Scientist: The surface this nanobody covers is a patch of strands and loops on a Cupin_2 domain-containing protein from Hyphomicrobiales.

Target: MPQFGRDDPSYDIADLRDYDLPPEAPALAQGLFRFNGINLRHCVIENGATDWLRHVDSDALFQVLDGELLVDLRLPDDAGIRNIVVKAGQVISIHAGVEHRTYSHGRAVLLVMDALAA

Starting nanobody: QVQLQESGGGLVQAGGSLRLSCAASGNINEDNFMGWYRQAPGKEREFVAGILSNIEAFADSVKGRFTISRDNAKNTVYLQMNSLKPEDTAVYYCAAIDTYTREIYWGQGTQVTVSS

Here is the predicted structure of the unmutated complex.
Amino acid sequence: MPQFGRDDPSYDIADLRDYDLPPEAPALAQGLFRFNGINLRHCVIENGATDWLRHVDSDALFQVLDGELLVDLRLPDDAGIRNIVVKAGQVISIHAGVEHRTYSHGRAVLLVMDALAA
Amino acid sequence: QVQLQESGGGLVQAGGSLRLSCAASGNINEDNFMGWYRQAPGKEREFVAGILSNIEAFADSVKGRFTISRDNAKNTVYLQMNSLKPEDTAVYYCAAIDTYTREIYWGQGTQVTVSS
């Protein structure tokens, strides 16, 4: 029997319990949807840190759905590193050009939104 | 069905510069994470730098010395390596990761050797 409704062009759906990027992929890189010029991405961080990231031309928004996200911001002009804790139910907007690294002491589940490249 | 070809490796003195290129054939676009990885003899492969859309990522060990860029018209990613150190000696691999399909493709590698 064919599976009905799975190829419906009216909508897209994703299950955020499914995180399946290869180990080499950056932790913040699983794409879900594009809408209105925005990439919506999904990330699960488990007992580790991302490498240092920089969004060149857009702000990035991180919404913590579960767990606790730790964020290091590398301040300009060698002014040091600022450490921020973002708890489930909170969002953080990191401005374009700001170097950041995210990590968790356990498991954190987040949505990430950034602009499409030109 | 993506093929990647690295070029630009070679021998350089410490303090020098090299520019690596990764030319892609097939369907590569802004949804693909294009990354550089390296592996020195007897060591595990490690991430160096990558680009996804307008997101740049760098390993801490190359901070301030390496930059990355993409030329979409040529379907090519460049790694500019400045202030090279002997510790940067490795085979450098380009990888493409489609962040929606989760497929990963590797190049064959290019040798970078930095002499004292």

Colleague: Numbering is sequential along each chain, not an antibody scheme. Every structure and effect here comes from computer prediction, not measurement. Each candidate is compared with the template, the best binder so far, and only an improvement is carried forward.

Scientist: Explain what S53->I with A57->V does to binding. In CDR2, S53 hydrogen-bonds to the backbone of target A117, and A57 grazes target W52 and L53.

Colleague: It greatly impairs predicted binding. No reliable pose emerges, so neither the lost hydroxyl nor the added bulk can be singled out.

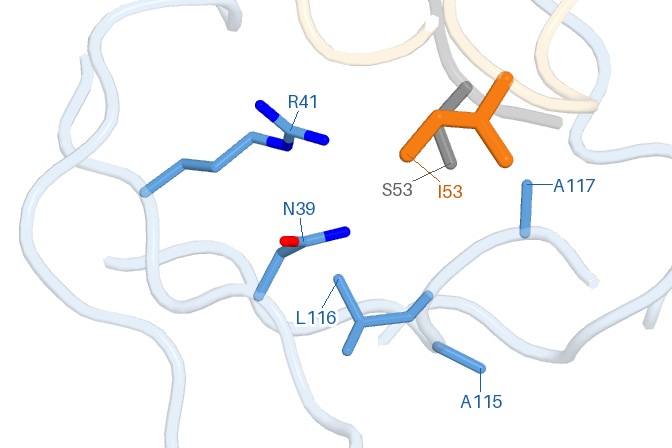
S53->I overlaid on the template's pose near target L116 and A117, with the old side chain gray, the new orange and target residues blue. Throughout, dashed lines are the polar contacts of just the one model drawn; some don't hold up in repeat predictions, and the text doesn't count them.

Scientist: What happens with F58->E and I104->N? F58 in CDR2 pairs backbones with target W52, and I104 in CDR3 rests against target E24.

Colleague: Predicted binding stays about level. E58 keeps the pairing despite nearing the like-charged target E99, and N104 makes only faint contact. Neither original side chain seems essential.

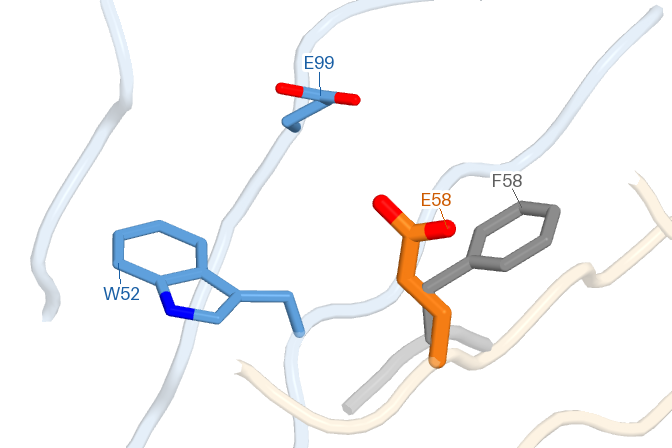
F58->E beside target W52 and E99.

Scientist: Is E56->H with R102->F favourable? E56 in CDR2 has backbone and salt-bridge links to target R54. R102 in CDR3 lies along target D20 to P22 and hydrogen-bonds to Q30.

Colleague: No, the prediction is strongly unfavourable, with no trustworthy pose. Losing the salt bridge may matter, but two charges go at once.

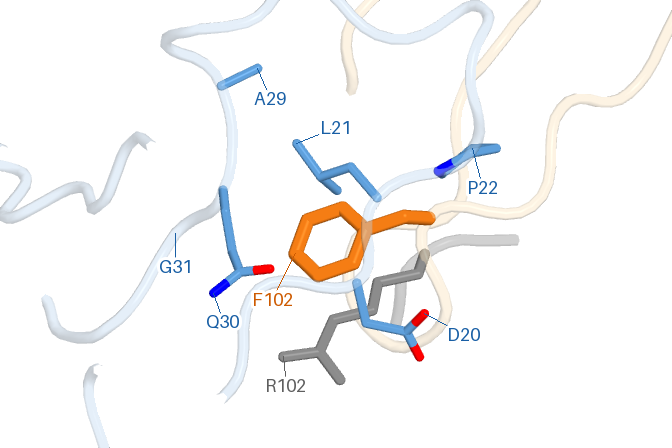
R102->F overlaid on the template's pose near target P22 and Q30.

Scientist: Explain the effect of S53->H with E56->D, at the residues bonded to target A117 and R54.

Colleague: Computed binding is essentially unchanged. D56 retains both links to target R54, so a shorter acid apparently serves. H53 trades its hydrogen bond for packing on target L116.

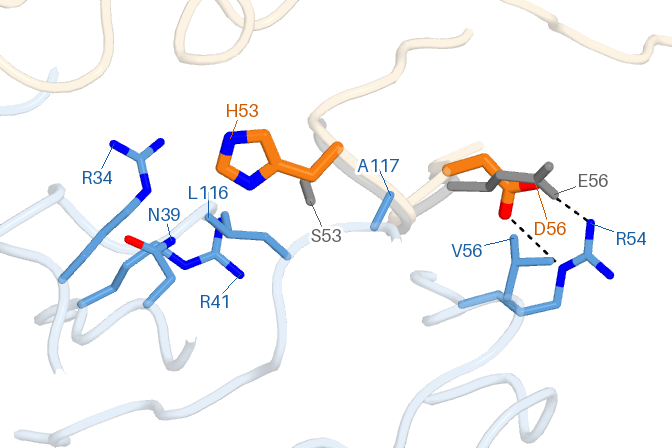
E56->D and S53->H with target R54, L116 and A117.

Scientist: What follows from D31->E and A57->V? D31 in CDR1 forms a salt bridge with target R34, while A57 just brushes the target.

Colleague: Predicted binding decreases, and the pose is uncertain. A57->V now features in two losses, which casts suspicion without isolating it.

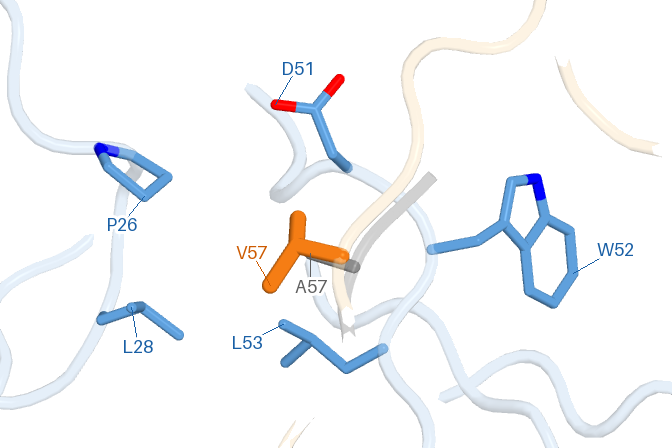
A57->V near target W52 and L53.

Scientist: Is D31->I with Y100->F a good change? D31 has that salt bridge, and Y100 in CDR3 lies against target G31 and L32.

Colleague: No, it is predicted to be very unfavourable. Isoleucine cannot form the bridge, but without a dependable pose the cause stays open.

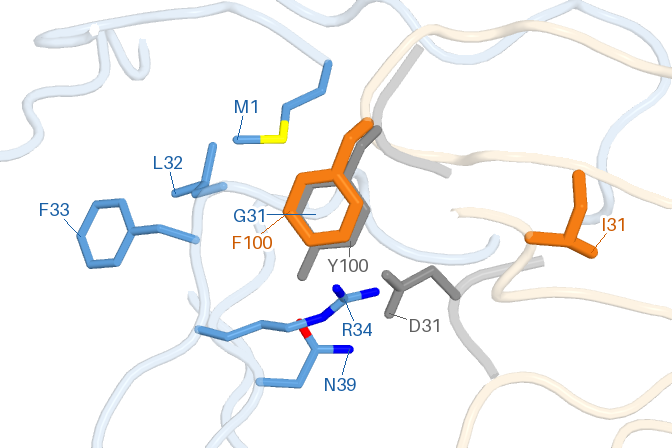
Y100->F and D31->I near target G31, L32 and R34.

Scientist: Explain what F58->W with Y100->F does. F58 pairs backbones with target W52, and Y100 touches target G31 and L32.

Colleague: It enhances predicted binding and becomes the template. W58 keeps the pairing and spreads across target W52, L53, R54 and E99, while F100 matches the tyrosine's contacts. The larger ring is the likelier contributor, and D31->I now looks the likelier cause of the previous loss.

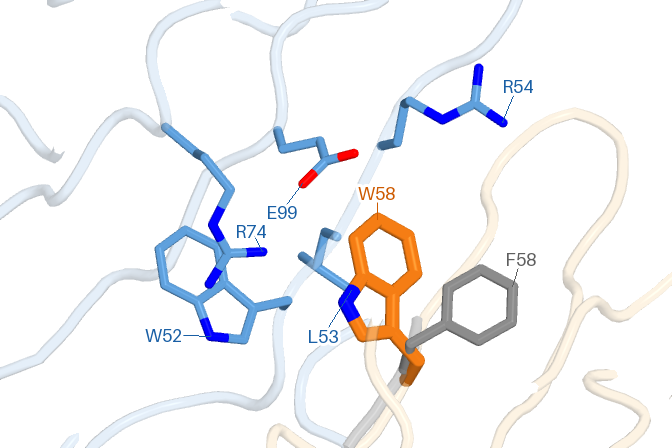
F58->W against target W52, L53, R54 and E99.

Scientist: What happens with W58->F and I104->E? W58 has that broad contact, and I104 now scarcely reaches target E24.

Colleague: Modelled binding decreases. F58 retains only the backbone pairing, and E104 puts an acid against target E24. Lost packing and repulsion could both contribute.

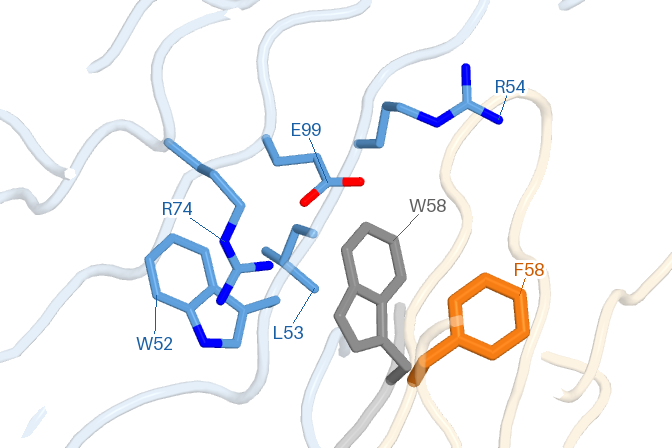
W58->F beside target W52, R54 and E99.

Scientist: Is D31->W with T99->V favourable? D31 bridges to target R34. T99 in CDR3 touches target A29 and pairs backbones with G31.

Colleague: Yes, the prediction is favourable, and both enter the template. W31 packs against target R34 and L116, with a backbone hydrogen bond to R34. V99 keeps the threonine's contacts, and binder N54 gains contacts with target L116 and A117. A broad ring may repay the lost salt bridge where isoleucine could not, though V99 may help too.

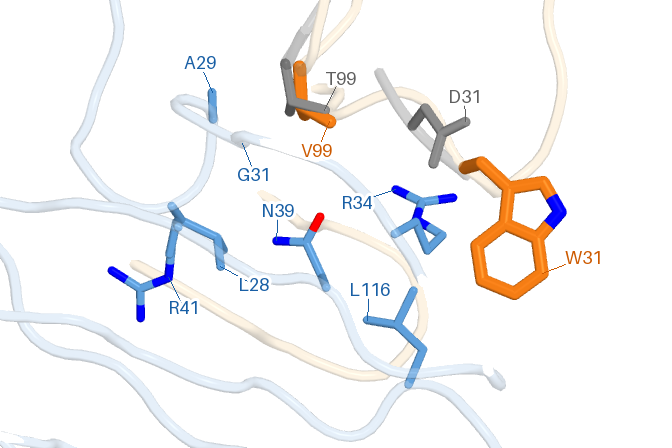
T99->V and D31->W with target A29, G31, R34 and L116.

Scientist: Explain the effect of E56->R with A59->K. E56 bridges to target R54, and A59 in CDR2 skims target D51.

Colleague: It severely impairs predicted binding. R56 keeps the backbone pairing, but the bridge goes, as does one between binder D60 and target R101. K59 gains a bridge to target D51, apparently too little to offset placing arginine beside arginine.

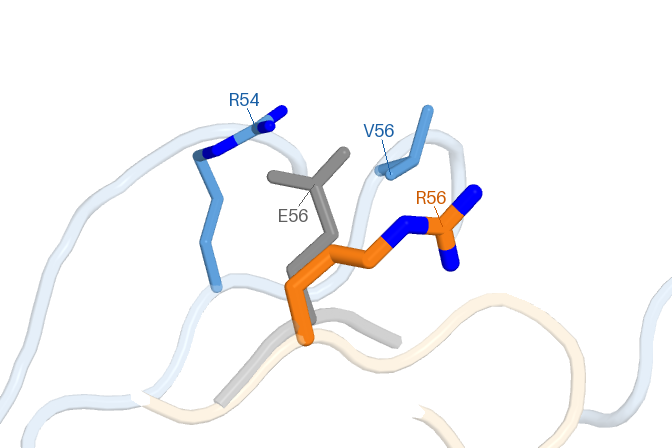
E56->R beside target R54 and V56.

Scientist: What about A57->M and R102->M? A57 lightly touches target L28, W52 and L53. R102 now meets target P22 and hydrogen-bonds to the G31 backbone.

Colleague: Binding is expected to decrease. M57 packs on target L28 and L53, and M102 on P22 and Q30, without the hydrogen bond. Binder N54 also loses target L116 and A117, so the added bulk may disturb CDR2.

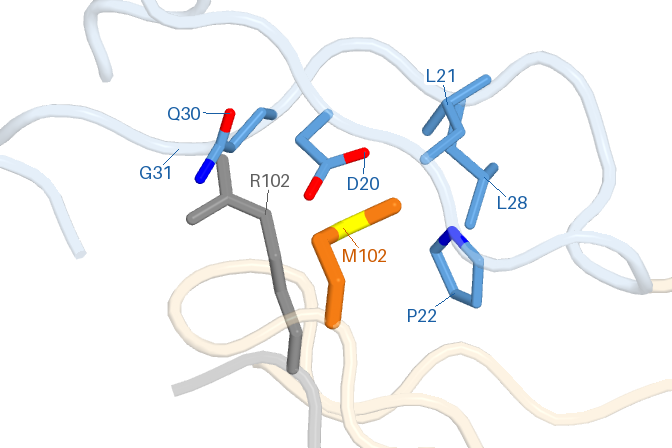
R102->M near target P22, Q30 and G31.

Scientist: Is I55->E with I97->L favourable? I55 in CDR2 sits against target L28, H55 and D114, and I97 in CDR3 against target A25 and A29.

Colleague: No, it is markedly unfavourable in the prediction. E55 gains a salt bridge to target R41 and a hydrogen bond to H55, but leaves L28. L97 hardly makes contact, and binder F33 loses target P26, L28 and A29. The polar gains probably cannot replace that nonpolar packing.

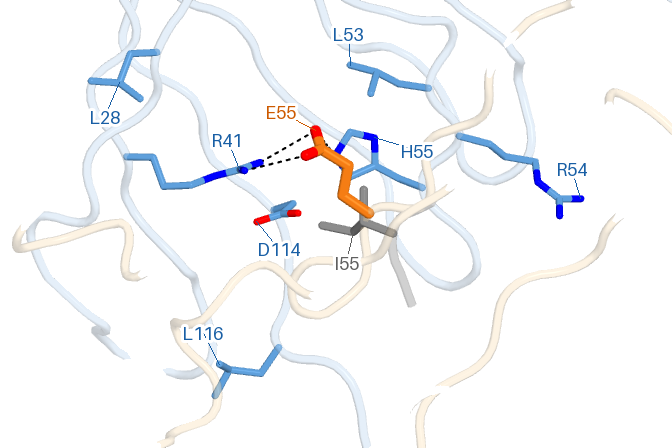
I55->E among target L28, R41, H55 and D114.

Scientist: Explain what E30->I with F33->L does in CDR1. E30 has no lasting contact, and F33 covers target P26, L28 and A29.

Colleague: It enhances computed binding, giving a new template. I30 brushes target L116 and A117, and L33 keeps only P26, but binder W31 gains target G37, I38 and N39. The loop may settle better around the tryptophan, through either replacement or both.

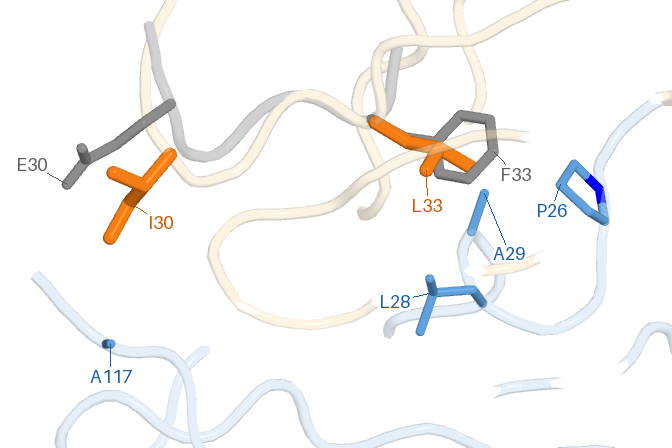
F33->L and E30->I with target P26, L28, A29 and A117.

Scientist: What happens with S53->T and R102->G? S53 touches target L116 and bonds to A117, while R102 hydrogen-bonds to the backbone of target Q30 and G31.

Colleague: Predicted binding decreases. Both positions lose their hydrogen bonds and keep only slight contact, and binder W31 loses target G37 to N39. Both ends of the interface seem to loosen.

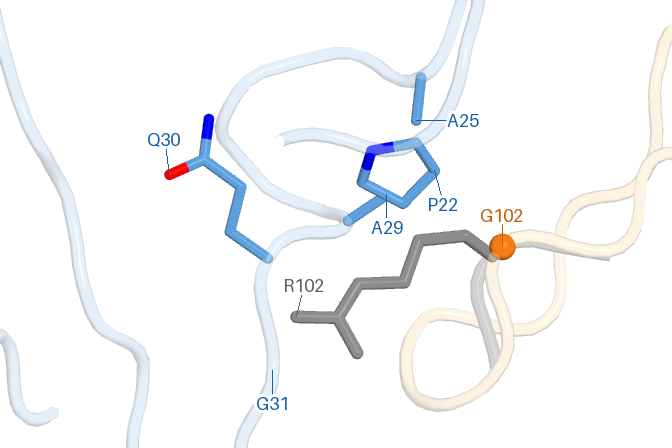
R102->G near target P22, Q30 and G31.

Scientist: Is L33->V with A57->L favourable? L33 rests on target P26, and A57 makes only glancing contact.

Colleague: No, it is predicted to be unfavourable. V33 scarcely reaches target P26, while L57 packs on target L28 and L53. Valine may be too short, or position 57 crowded.

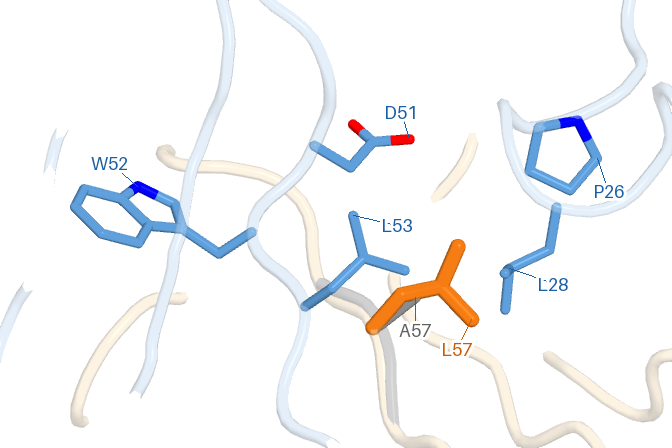
A57->L near target L28 and L53.

Scientist: Explain the effect of L52->P with A57->L. L52 in CDR2 packs against target L28 and L116, and A57 grazes L28.

Colleague: It sharply impairs predicted binding, leaving no credible pose. Proline could distort CDR2 and remove packing, though A57->L may share the blame.

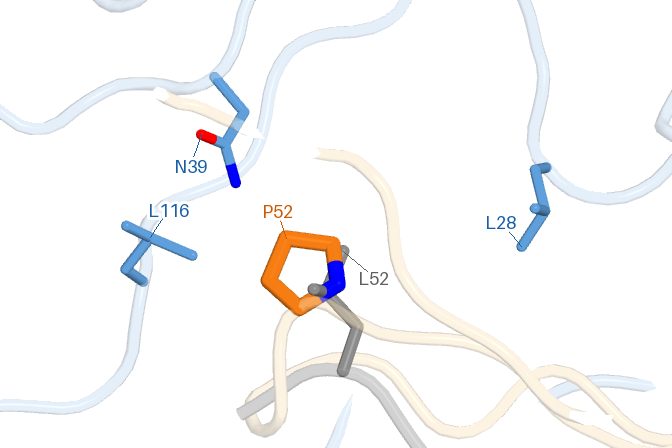
L52->P near target L28 and L116.

Scientist: What happens with I55->V and R102->Y? I55 contacts target L28, H55 and D114, and R102 bonds to target Q30 and G31.

Colleague: Predicted binding stays roughly put. V55 still touches target L28 and H55, and Y102 packs on target Q30 and bonds to the G31 backbone. The main contacts survive, which may explain the tolerance.

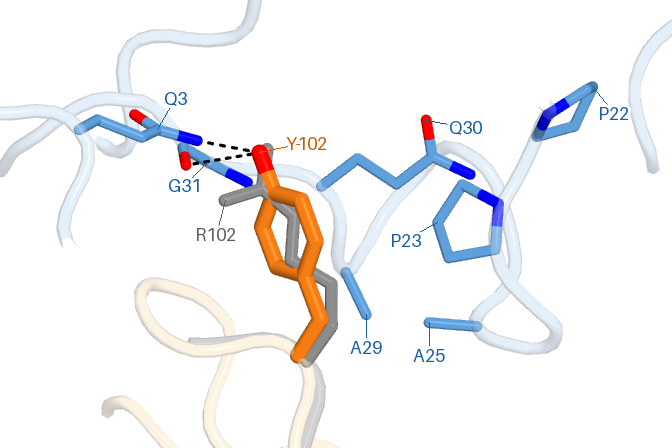
R102->Y near target Q30 and G31.

Scientist: Which design is best overall?

Colleague: The one carrying E30->I, D31->W, F33->L, F58->W, T99->V and Y100->F. Its modelled interface is confident, and it is predicted to bind far better than the start.

Final nanobody: QVQLQESGGGLVQAGGSLRLSCAASGNINIWNLMGWYRQAPGKEREFVAGILSNIEAWADSVKGRFTISRDNAKNTVYLQMNSLKPEDTAVYYCAAIDVFTREIYWGQGTQVTVSS

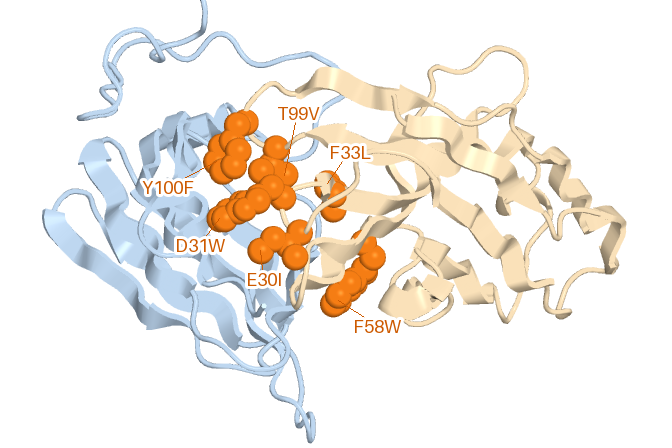
The final complex, target pale blue and binder pale orange, with side chains that differ from the start as orange spheres.

Scientist: So what does this target want from a binder?

Colleague: The predictions favour backbone pairing from binder positions 54, 56 and 58 along target W52 to V56, with an acid at 56 facing target R54. They favour tryptophan at 58 over that strand and at 31 against target R34 and its neighbours. Nonpolar side chains suit 33, 52 and 55 around target P26 and L28, and V99 and F100 suit the stretch from target A29 to R34. Position 102 seems to want a hydrogen-bond donor, arginine or tyrosine, reaching target G31.

With the caution that replacements come in pairs, the predictions argue against a positive charge at 56, an acid at 55 or 104, proline at 52, and anything larger than alanine at 57.